Target, the DNA-binding transcriptional regulator BolA from Acetobacteraceae (possibly one domain of it): MGKSQMRLNRMKKIVETALAPQEMAIEDESHRHAHHSAVKHAEIGGGETHYRMVIVSQKFMGMNRVQRSRLVHELLREEFTTGLHALALTLKTPEEYESLPKIRP
Starting binder, a nanobody: EVQLVESGGGLVQAGGSLRLSCVASGITIGNNWLAWYRQPPGNERDWVATIIKSLTLYADSVKGRFTVSRDNAKNTLYLQMNSLEPEDTATYYCWDATNNIWGQGTLVTVSS

Here is the predicted structure of the unmutated complex.
């Protein structure tokens, strides 16, 4: 419980420093994987094991999806040794992000 | 004060090999995110290879022919280039992505 925001803050700092992202969103999804029918918000109880991340960075230029994922996993490797279990990643360049369809008009 | 200096470029025939070096001064490269990029004449700078901690990644066009490595005792990043092809002709740059520092480049010319 005393660690509920520390991993999020560490990962945010690591991503900001390493990838200088134009856009970034990180969401703790741990309760969805800790319960068969979890319906609570991510801030409820023993979290910090499962995250969804959207990272938009020019530094991904030239890399395919698998390479980007491997790079992000390497940047965050220490977190996996201390309790991080899974990342759901969306990793884009600014050009790719600009060309995505808007959610709704 | 902080510099990355590439060397080892030159003229080589197709099928040949070169080893590029990138010596860092003013910083310790350690386990940093280090990369090689290349800029063919008249073209954009393209990613070639990355090393971060123990992970290495390669562009599809060079995989199996190029090897990135580092020697922390010499504070040096290497790119071993084998089976060179004329399309490998470019200025090669090293990059410390952790500190966002680029070298000045070394020219590699591969003749047919």
């Amino acid at each position: 419980m005393g660690k509920s925001q520390m991993r999020l803050n560490r990962m945010k700092k690591i991503v900001e420093t390493a990838l200088a992202p134009q856009e970034m969103a990180i969401e703790d999804e741990s309760h969805r994987h800790a319960h068969h029918s979890a319906v609570k918000h991510a801030e409820i109880g023993g979290g910090e094991t499962h995250y969804r991340m959207v990272i938009v960075s020019q530094k991904f230029m030239g890399m395919n999806r698998v390479q980007r994922s491997r790079l992000v996993h390497e940047l965050l490797r220490e977190e996996f040794t201390t309790g991080l279990h899974a990342l759901a990643l969306t990793l884009k360049t600014p050009e790719e992000y600009e060309s995505l369809p808007k959610i709704r008009p | 004060e902080v510099q990355l200096v590439e060397s080892g470029g030159g003229l080589v025939q197709a099928g040949g090999s070169l080893r590029l070096s990138c010596v860092a001064s003013g910083i310790t490269i350690g386990n940093n995110w280090l990369a090689w990029y290349r800029q063919p004449p008249g073209n954009e700078r393209d990613w070639v290879a990355t090393i971060i901690k123990s992970l290495t990644l390669y562009a599809d066009s060079v995989k199996g022919r190029f090897t990135v490595s580092r020697d922390n005792a010499k504070n040096t990043l290497y790119l071993q280039m084998n089976s060179l092809e004329p399309e490998d002709t470019a200025t090669y740059y090293c990059w410390d992505a952790t500190n966002n520092i680029w070298g000045q480049g070394t020219l590699v010319t591969v003749s047919s």

Numbering runs sequentially along each chain as shown, not by an antibody scheme. All structures and outcomes here are computed, not measured: they are what a prediction model expects, and real binding may differ.

The site on the target combines helix residues T17, A18, L19, Q58, K59, Q67, R70, L71, E74 and L75 with a loop at M61, G62 and M63. A18, L19, L71, L75 and the methionines are nonpolar; K59 and R70 are positive, E74 negative.

In the starting binder, W33 (CDR1) lies against the target's A18, L19, K59 and L71. Framework W47 covers G62, M63 and Q67. In CDR2, I52 meets E74 and L75, K53 bonds to E74's backbone, L55 touches R70 and E74, L57 touches Q67 and R70, and Y58 bonds to Q67 through its own backbone. In CDR3, W95 packs against K59, and A97 bonds to K59 through its backbone. This is the first reference.

## Trial 1: I52R, L55A

Both edits are in CDR2. I52 rests on the target's E74 and L75; L55 rests on R70 and E74.

The I52R, L55A variant is set against the reference, and its predicted binding is inferior. The reference stays.

The model gives no dependable placement for either new side chain. A likely factor is lost nonpolar surface: R52 brings charge beside L75, and A55 is much smaller than leucine.

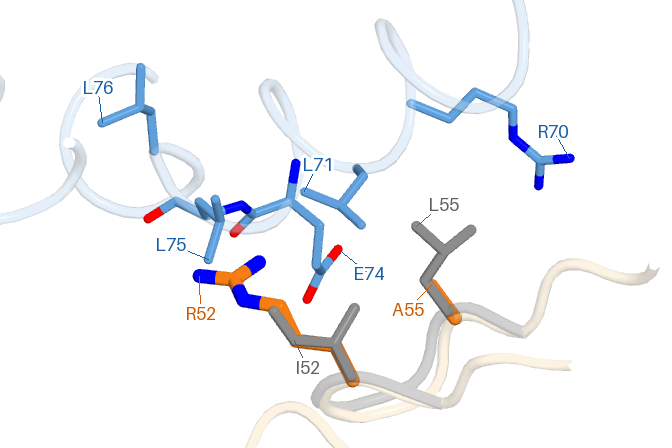
Close-up of I52R and L55A, old side chains gray, new ones orange, and target residues R70, L71, E74, L75 and L76 blue. The close-ups each come from a single predicted structure, whose polar contacts are dashed; the discussion ignores those that don't recur across predictions.

## Trial 2: L55H, Y58R

L55 contacts the target's R70 and E74. Y58, at the end of CDR2, bonds to Q67 through its backbone, so an edit there changes the side chain but not the bonding group itself.

The predicted grip of the L55H, Y58R variant on the target loosens. Neither edit is kept.

The new contacts cannot be read with confidence. H55 is more polar than leucine, which may weaken the packing there, but the pair is not separated.

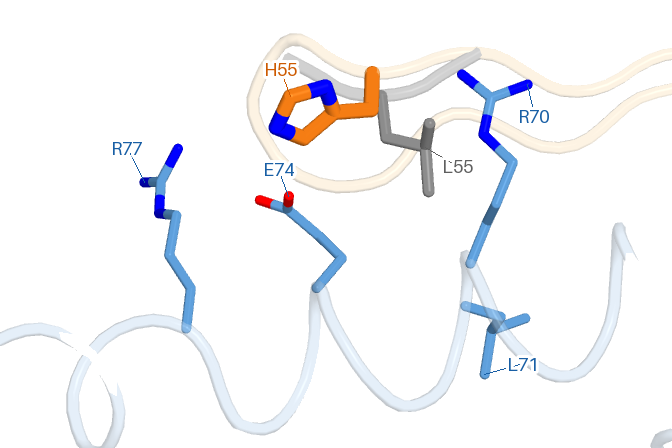
Close-up of L55H with target residues R70, L71, E74 and R77.

## Trial 3: T50D, I52Y, Y58N

T50 only grazes the target's M63 and L71. I52 packs against E74 and L75, and Y58 makes its backbone bond to Q67.

Quick pass on T50D, I52Y, Y58N: predicted to hurt binding. The reference is unchanged.

The pose is too uncertain to assign new contacts. The plainest suspect is D50, which puts a negative charge near two nonpolar residues, though the trial cannot single it out.

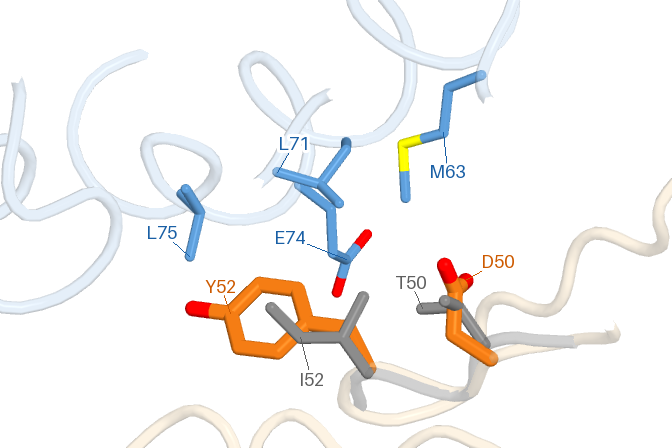
Close-up of I52Y and T50D with target residues M63, L71, E74 and L75.

## Trial 4: T50Y, K53F, L55G

T50 lightly touches the target's M63 and L71. K53 bonds to E74's backbone and packs against that residue, but its positive charge also sits near R77. L55 covers R70 and E74.

T50Y, K53F, L55G binding outlook: likely negative, by the model's estimate. All three edits are dropped.

No trustworthy contacts emerge for the new residues. Glycine has no side chain, so G55 cannot replace leucine's packing; that may contribute, alongside whatever the other two do.

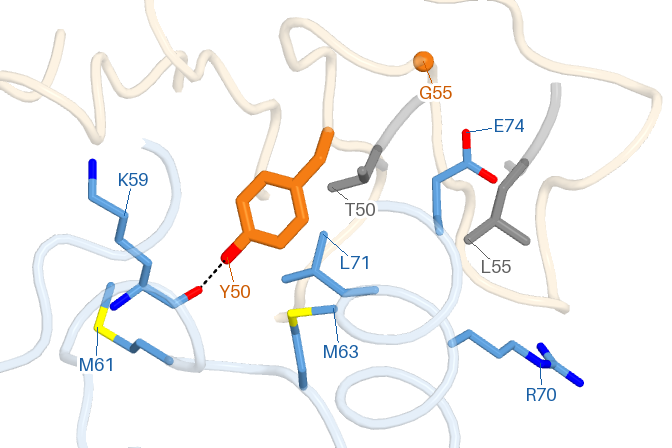
Close-up of T50Y and L55G with target residues K59, M61, M63, R70, L71 and E74.

## Trial 5: T50Q, L55S, L57E

T50 makes slight contact with the target's M63 and L71, L55 packs on R70 and E74, and L57 packs on Q67 and R70.

The binder bearing T50Q, L55S, L57E is predicted to engage the target less tightly than the reference does. The reference holds.

Again the new side chains have no reliable position. Two leucines give way to polar or charged residues, so lost nonpolar packing is a reasonable inference. E57 could attract R70, but any such benefit does not rescue the set.

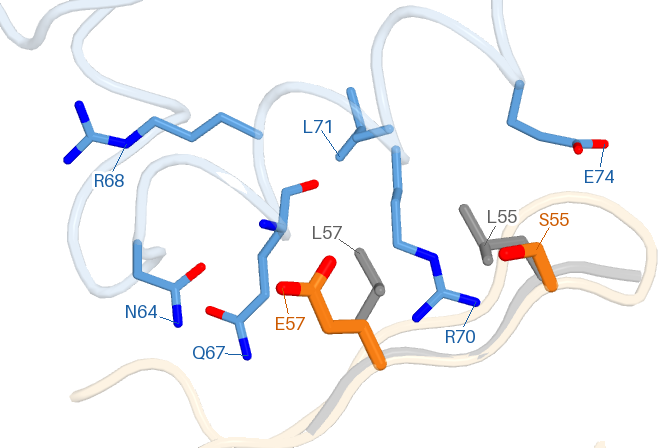
Close-up of L57E and L55S with target residues N64, Q67, R68, R70, L71 and E74.

## Trial 6: W33Y, T56N, L57H

W33 spans the target's A18, L19, K59 and L71. T56 just reaches R70, and L57 packs on Q67 and R70.

Set against the reference, the W33Y, T56N, L57H variant is predicted to bind less well. Nothing carries forward.

The model does not settle on a pose. Y33 keeps an aromatic ring but adds a polar hydroxyl over a largely nonpolar patch, which may cost something; H57 is also more polar than leucine.

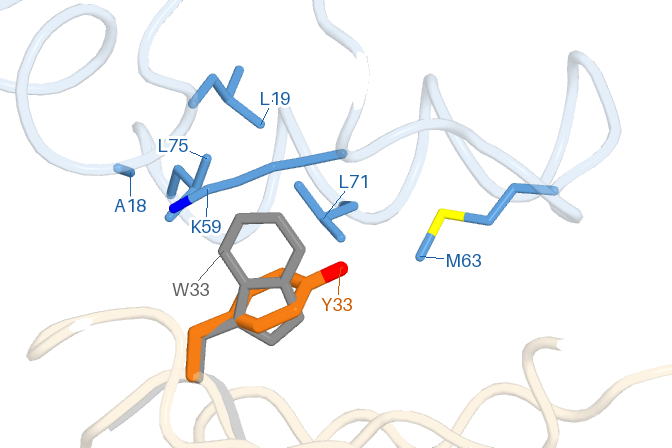
Close-up of W33Y with target residues A18, L19, K59, M63, L71 and L75.

## Trial 7: W33F, I52L, K53G

W33 covers the target's A18, L19, K59 and L71. I52 packs on E74 and L75. K53 bonds to E74's backbone, with R77's like charge nearby.

The predicted grip of the W33F, I52L, K53G variant tightens by a large margin. All three edits carry forward into a new reference.

F33 keeps A18 and L71 but gives up L19 and K59. L52 holds the same two partners as isoleucine, while G53 merely grazes E74. The contact list shrinks, so it does not explain the gain. Removing K53's positive charge from near R77 may help, but no edit is isolated.

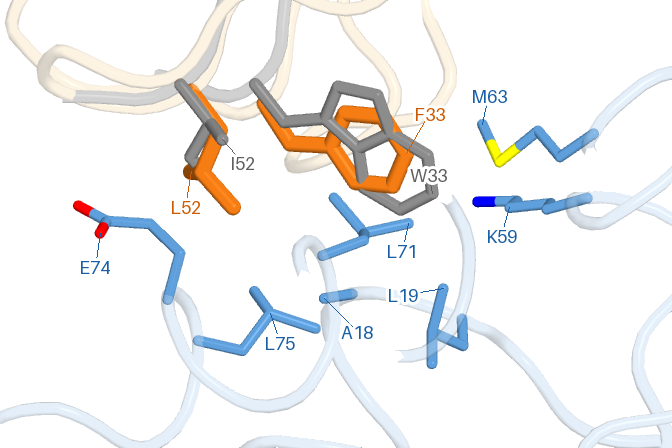
Close-up of W33F and I52L with target residues A18, L19, K59, M63, L71, E74 and L75.

## Trial 8: L52Y, T98N

L52 (CDR2) packs on the target's E74 and L75. T98 (CDR3) has only a faint contact with T17.

Quick pass on L52Y, T98N: predicted to help binding. Both edits join the reference.

The binder shifts on the target. Y52 now lies against A18 and L75, and N98 hydrogen-bonds to K59. Framework Y37 gains packing on M61 and a side-chain bond to its backbone. F33 trades A18 for K59, L55 leaves R70, and L57 leaves Q67. N98's polar link to K59 plausibly helps, but the shift and the two edits arrive together.

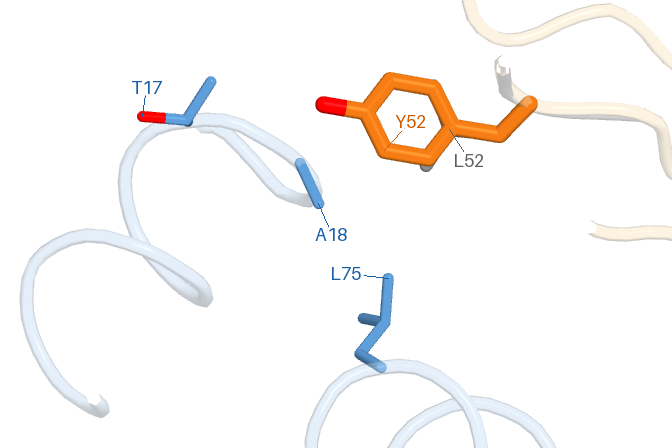
Close-up of L52Y with target residues T17, A18 and L75.

## Trial 9: F33W, Y52I, Y58N

F33 now packs on the target's K59 and L71, and Y52 on A18 and L75. Y58 only brushes R70.

F33W, Y52I, Y58N binding outlook: strongly negative, as predicted. The reference stays.

No firm pose is available. I52 lacks tyrosine's aromatic ring, which may matter over A18 and L75, but the three edits cannot be told apart.

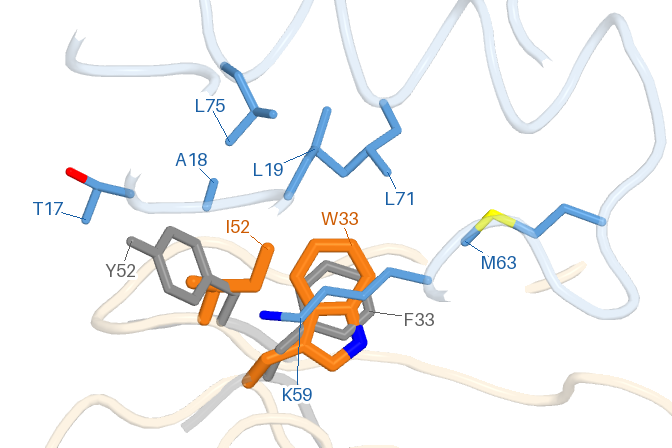
Close-up of F33W and Y52I with target residues T17, A18, L19, K59, M63, L71 and L75.

## Trial 10: F33N, Y52L, N98T

F33 touches the target's K59 and L71, Y52 touches A18 and L75, and N98 hydrogen-bonds to K59.

The binder bearing F33N, Y52L, N98T is predicted to engage the target far less tightly than the reference does. All three edits are left behind.

The model cannot place them confidently. Small, polar N33 is a poor substitute for an aromatic ring beside L71, a likely part of the loss.

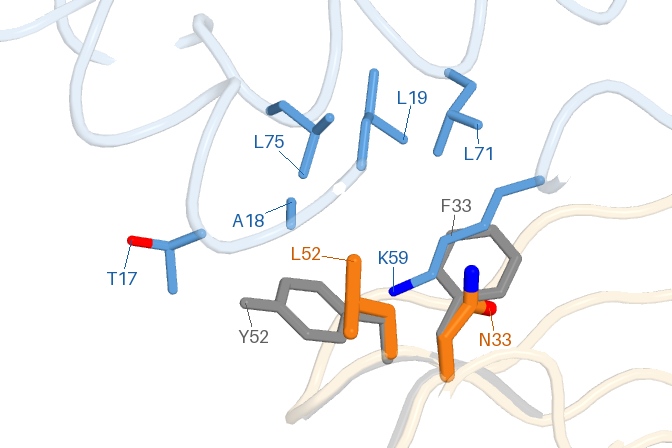
Close-up of F33N and Y52L with target residues T17, A18, L19, K59, L71 and L75.

## Trial 11: Y52I, S54D, N100G

Y52 packs on the target's A18 and L75. S54 (CDR2) and N100 (CDR3) have no lasting contact with the target.

Against the reference, the Y52I, S54D, N100G variant is predicted to be far inferior. The reference is retained.

I52 makes only light contact with A18, L71 and L75; D54 and G100 still touch nothing steadily. Lost aromatic packing at 52 is the visible change, though effects from the other two remain possible.

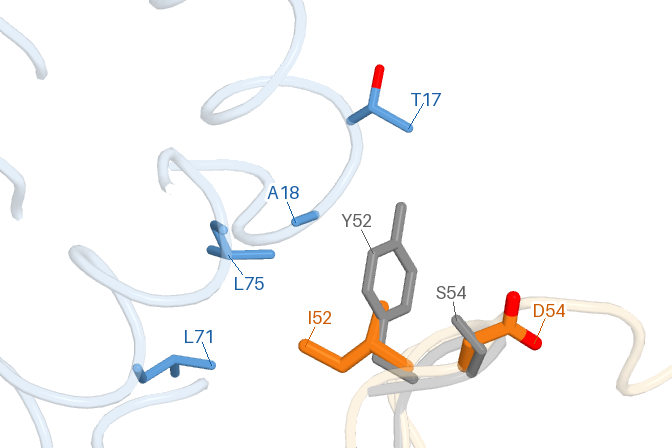
Close-up of Y52I and S54D with target residues T17, A18, L71 and L75.

## Trial 12: L57W, A97Y, N98E

L57 packs on the target's R70 and L71, A97 packs on K59, and N98 hydrogen-bonds to K59.

The predicted grip of the L57W, A97Y, N98E variant loosens greatly. None of the edits is kept.

On paper the contacts look rich: W57 reaches L71, E74 and L75, Y97 meets Q58 and K59, and E98 forms a salt bridge with K59. They do not explain the loss. The added bulk of W57 and Y97 may carry a cost that a contact list does not show.

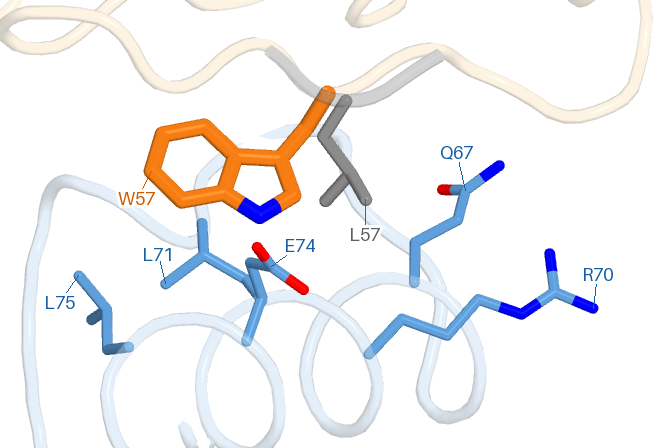
Close-up of L57W with target residues Q67, R70, L71, E74 and L75.

## Trial 13: N32G, Y52I, N98T

N32 (CDR1) has no steady contact with the target. Y52 packs on A18 and L75, and N98 hydrogen-bonds to K59.

Quick pass on N32G, Y52I, N98T: predicted to hurt binding badly. The reference does not move.

The binder shifts again. I52 packs on L71, E74 and L75, and T98 barely meets T17. L55 regains R70, L57 regains Q67, and Y58 regains its backbone bond to Q67, while F33 loses K59 and Y37 loses M61. Losing N98's polar bond to K59 may help undo the reference's pose.

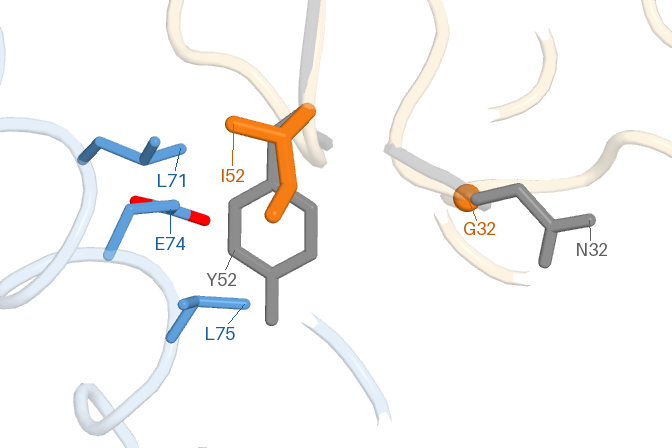
Close-up of Y52I and N32G with target residues L71, E74 and L75.

## Trial 14: Y52N, L57I, N100H

Y52 packs on the target's A18 and L75, and L57 on R70 and L71. N100 makes no steady contact.

Y52N, L57I, N100H binding outlook: predicted to be strongly negative. The edits go no further.

N52 only grazes A18. I57 keeps R70 and L71 and adds E74, H100 stays out of contact, and L55 loses E74. Asparagine is smaller and more polar than tyrosine, a plausible source of the weaker packing at 52.

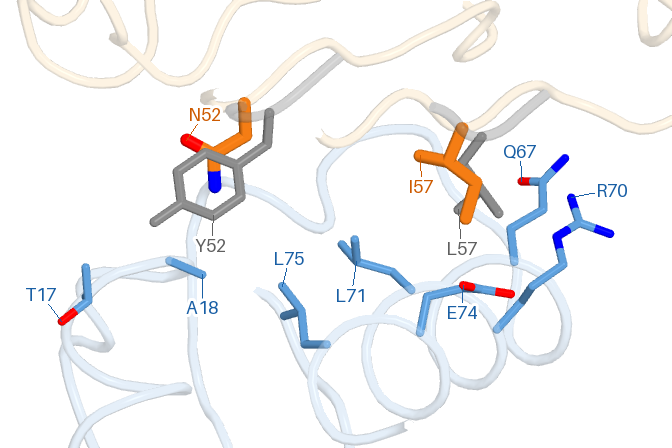
Close-up of L57I and Y52N with target residues T17, A18, Q67, R70, L71, E74 and L75.

## Trial 15: T50M, L55Y

T50 barely meets the target's M63. L55 packs on E74 and L75.

The binder bearing T50M, L55Y is predicted to engage the target about as tightly as the reference does. With no clear gain, the reference stays.

M50 lightly touches L71, and Y55 packs on L71 and E74. Elsewhere, L57 loses R70, as does the salt bridge from framework D60. New nonpolar contact may be offsetting those losses.

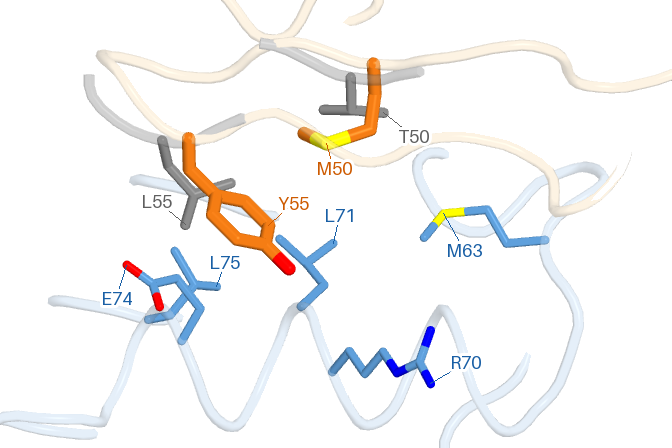
Close-up of L55Y and T50M with target residues M63, R70, L71, E74 and L75.

## Trial 16: Y52V, L55I

Y52 packs on the target's A18 and L75; L55 packs on E74 and L75.

Compared with the reference, the Y52V, L55I variant is predicted to bind less well. Both edits are set aside.

V52 keeps A18 but loses L75, while I55 keeps both of leucine's partners. F33 gains L19 and T50 gains M63. Valine's smaller, non-aromatic side chain is the likelier weak point.

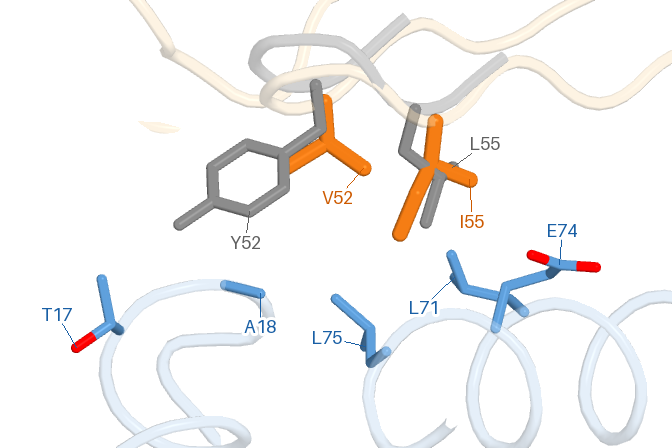
Close-up of L55I and Y52V with target residues T17, A18, L71, E74 and L75.

## Trial 17: T50M, L55I, Y58D

T50 grazes the target's M63, L55 packs on E74 and L75, and Y58 brushes R70.

The predicted grip of the T50M, L55I, Y58D variant tightens. All three edits enter the reference.

M50 packs on L71, I55 keeps E74 and L75, and D58 makes no steady contact. Methionine's longer nonpolar side chain suits L71, a reasonable partial explanation; the shares of I55 and D58 are unresolved.

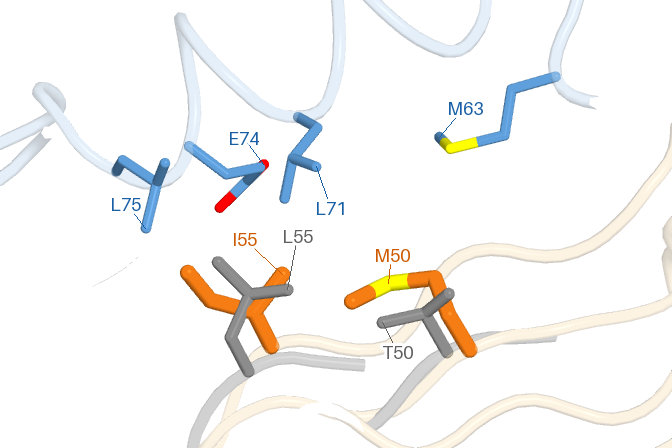
Close-up of L55I and T50M with target residues M63, L71, E74 and L75.

## Trial 18: Y52K, I55W, A97S

Y52 packs on the target's A18 and L75, I55 on E74 and L75, and A97 on K59.

Quick pass on Y52K, I55W, A97S: predicted to be strongly harmful to binding. The reference remains as it was.

No new contact can be assigned reliably. K52 places a positive charge where tyrosine meets nonpolar A18 and L75, which may be costly, but W55 and S97 are not ruled out.

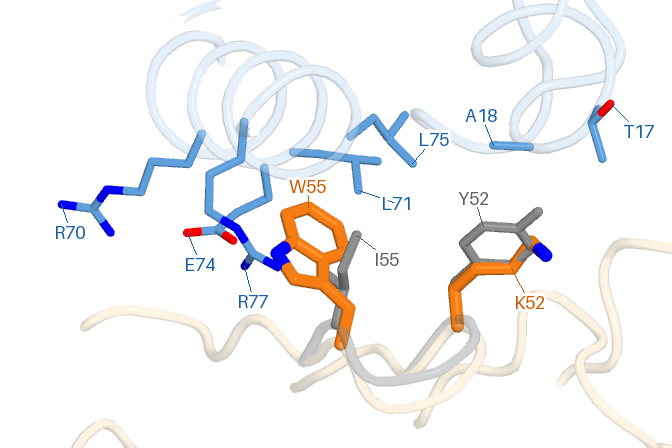
Close-up of I55W and Y52K with target residues T17, A18, R70, L71, E74, L75 and R77.

## The overall best

The design from trial 17 is the overall best, predicted to bind far better than the start. It carries W33F, T50M, I52Y, K53G, L55I, Y58D and T98N.

Final binder: EVQLVESGGGLVQAGGSLRLSCVASGITIGNNFLAWYRQPPGNERDWVAMIYGSITLDADSVKGRFTVSRDNAKNTLYLQMNSLEPEDTATYYCWDANNNIWGQGTLVTVSS

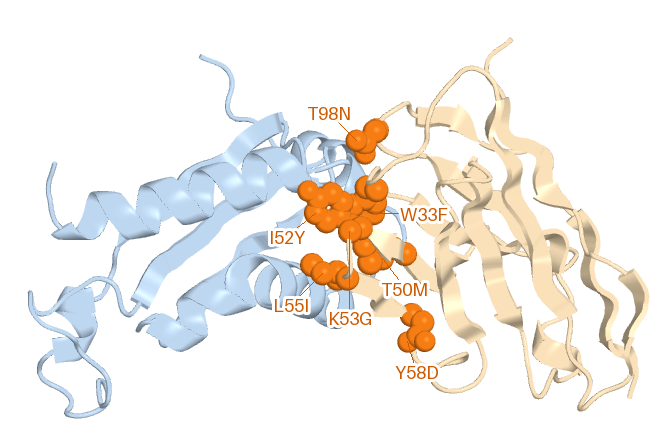
The whole final complex, target pale blue and binder pale orange, with side chains that differ from the start as orange spheres.

## What this target wants from a binder

The predictions favor a mostly nonpolar CDR2 face against the target's L71, E74 and L75, with polar support at the edges.

Position 52 favors tyrosine in the final pose, where it packs on A18 and L75. Every later set that replaces it, with I, L, N, V or K, is predicted to do worse, though always alongside other edits. Position 55 favors a mid-sized nonpolar side chain, leucine or isoleucine; sets with A, G, S or H there all fall short, while tyrosine appears in a neutral one. Leucine at 57 is best left alone, since E, H, W and I all appear in losing sets. Methionine at 50 offers nonpolar contact with L71, whereas the sets with D, Y or Q there lose.

Position 33 favors phenylalanine, beside K59 and L71. At 98, asparagine's hydrogen bond to K59 accompanies a gain, and sets that replace it with T or E are far worse; even a salt bridge to K59 is no guarantee. Framework residues support the site: Y37, W47 and W102 around the M61 to M63 loop, and D60 through its salt bridge with R70. W95 and A97 complete the cover over K59.

Some points stay open. Glycine at 53 and aspartate at 58 arrive in improving sets without being isolated. The general cautions are to avoid polar or charged replacements facing A18, L71 and L75, and not to equate more contacts with better predicted binding.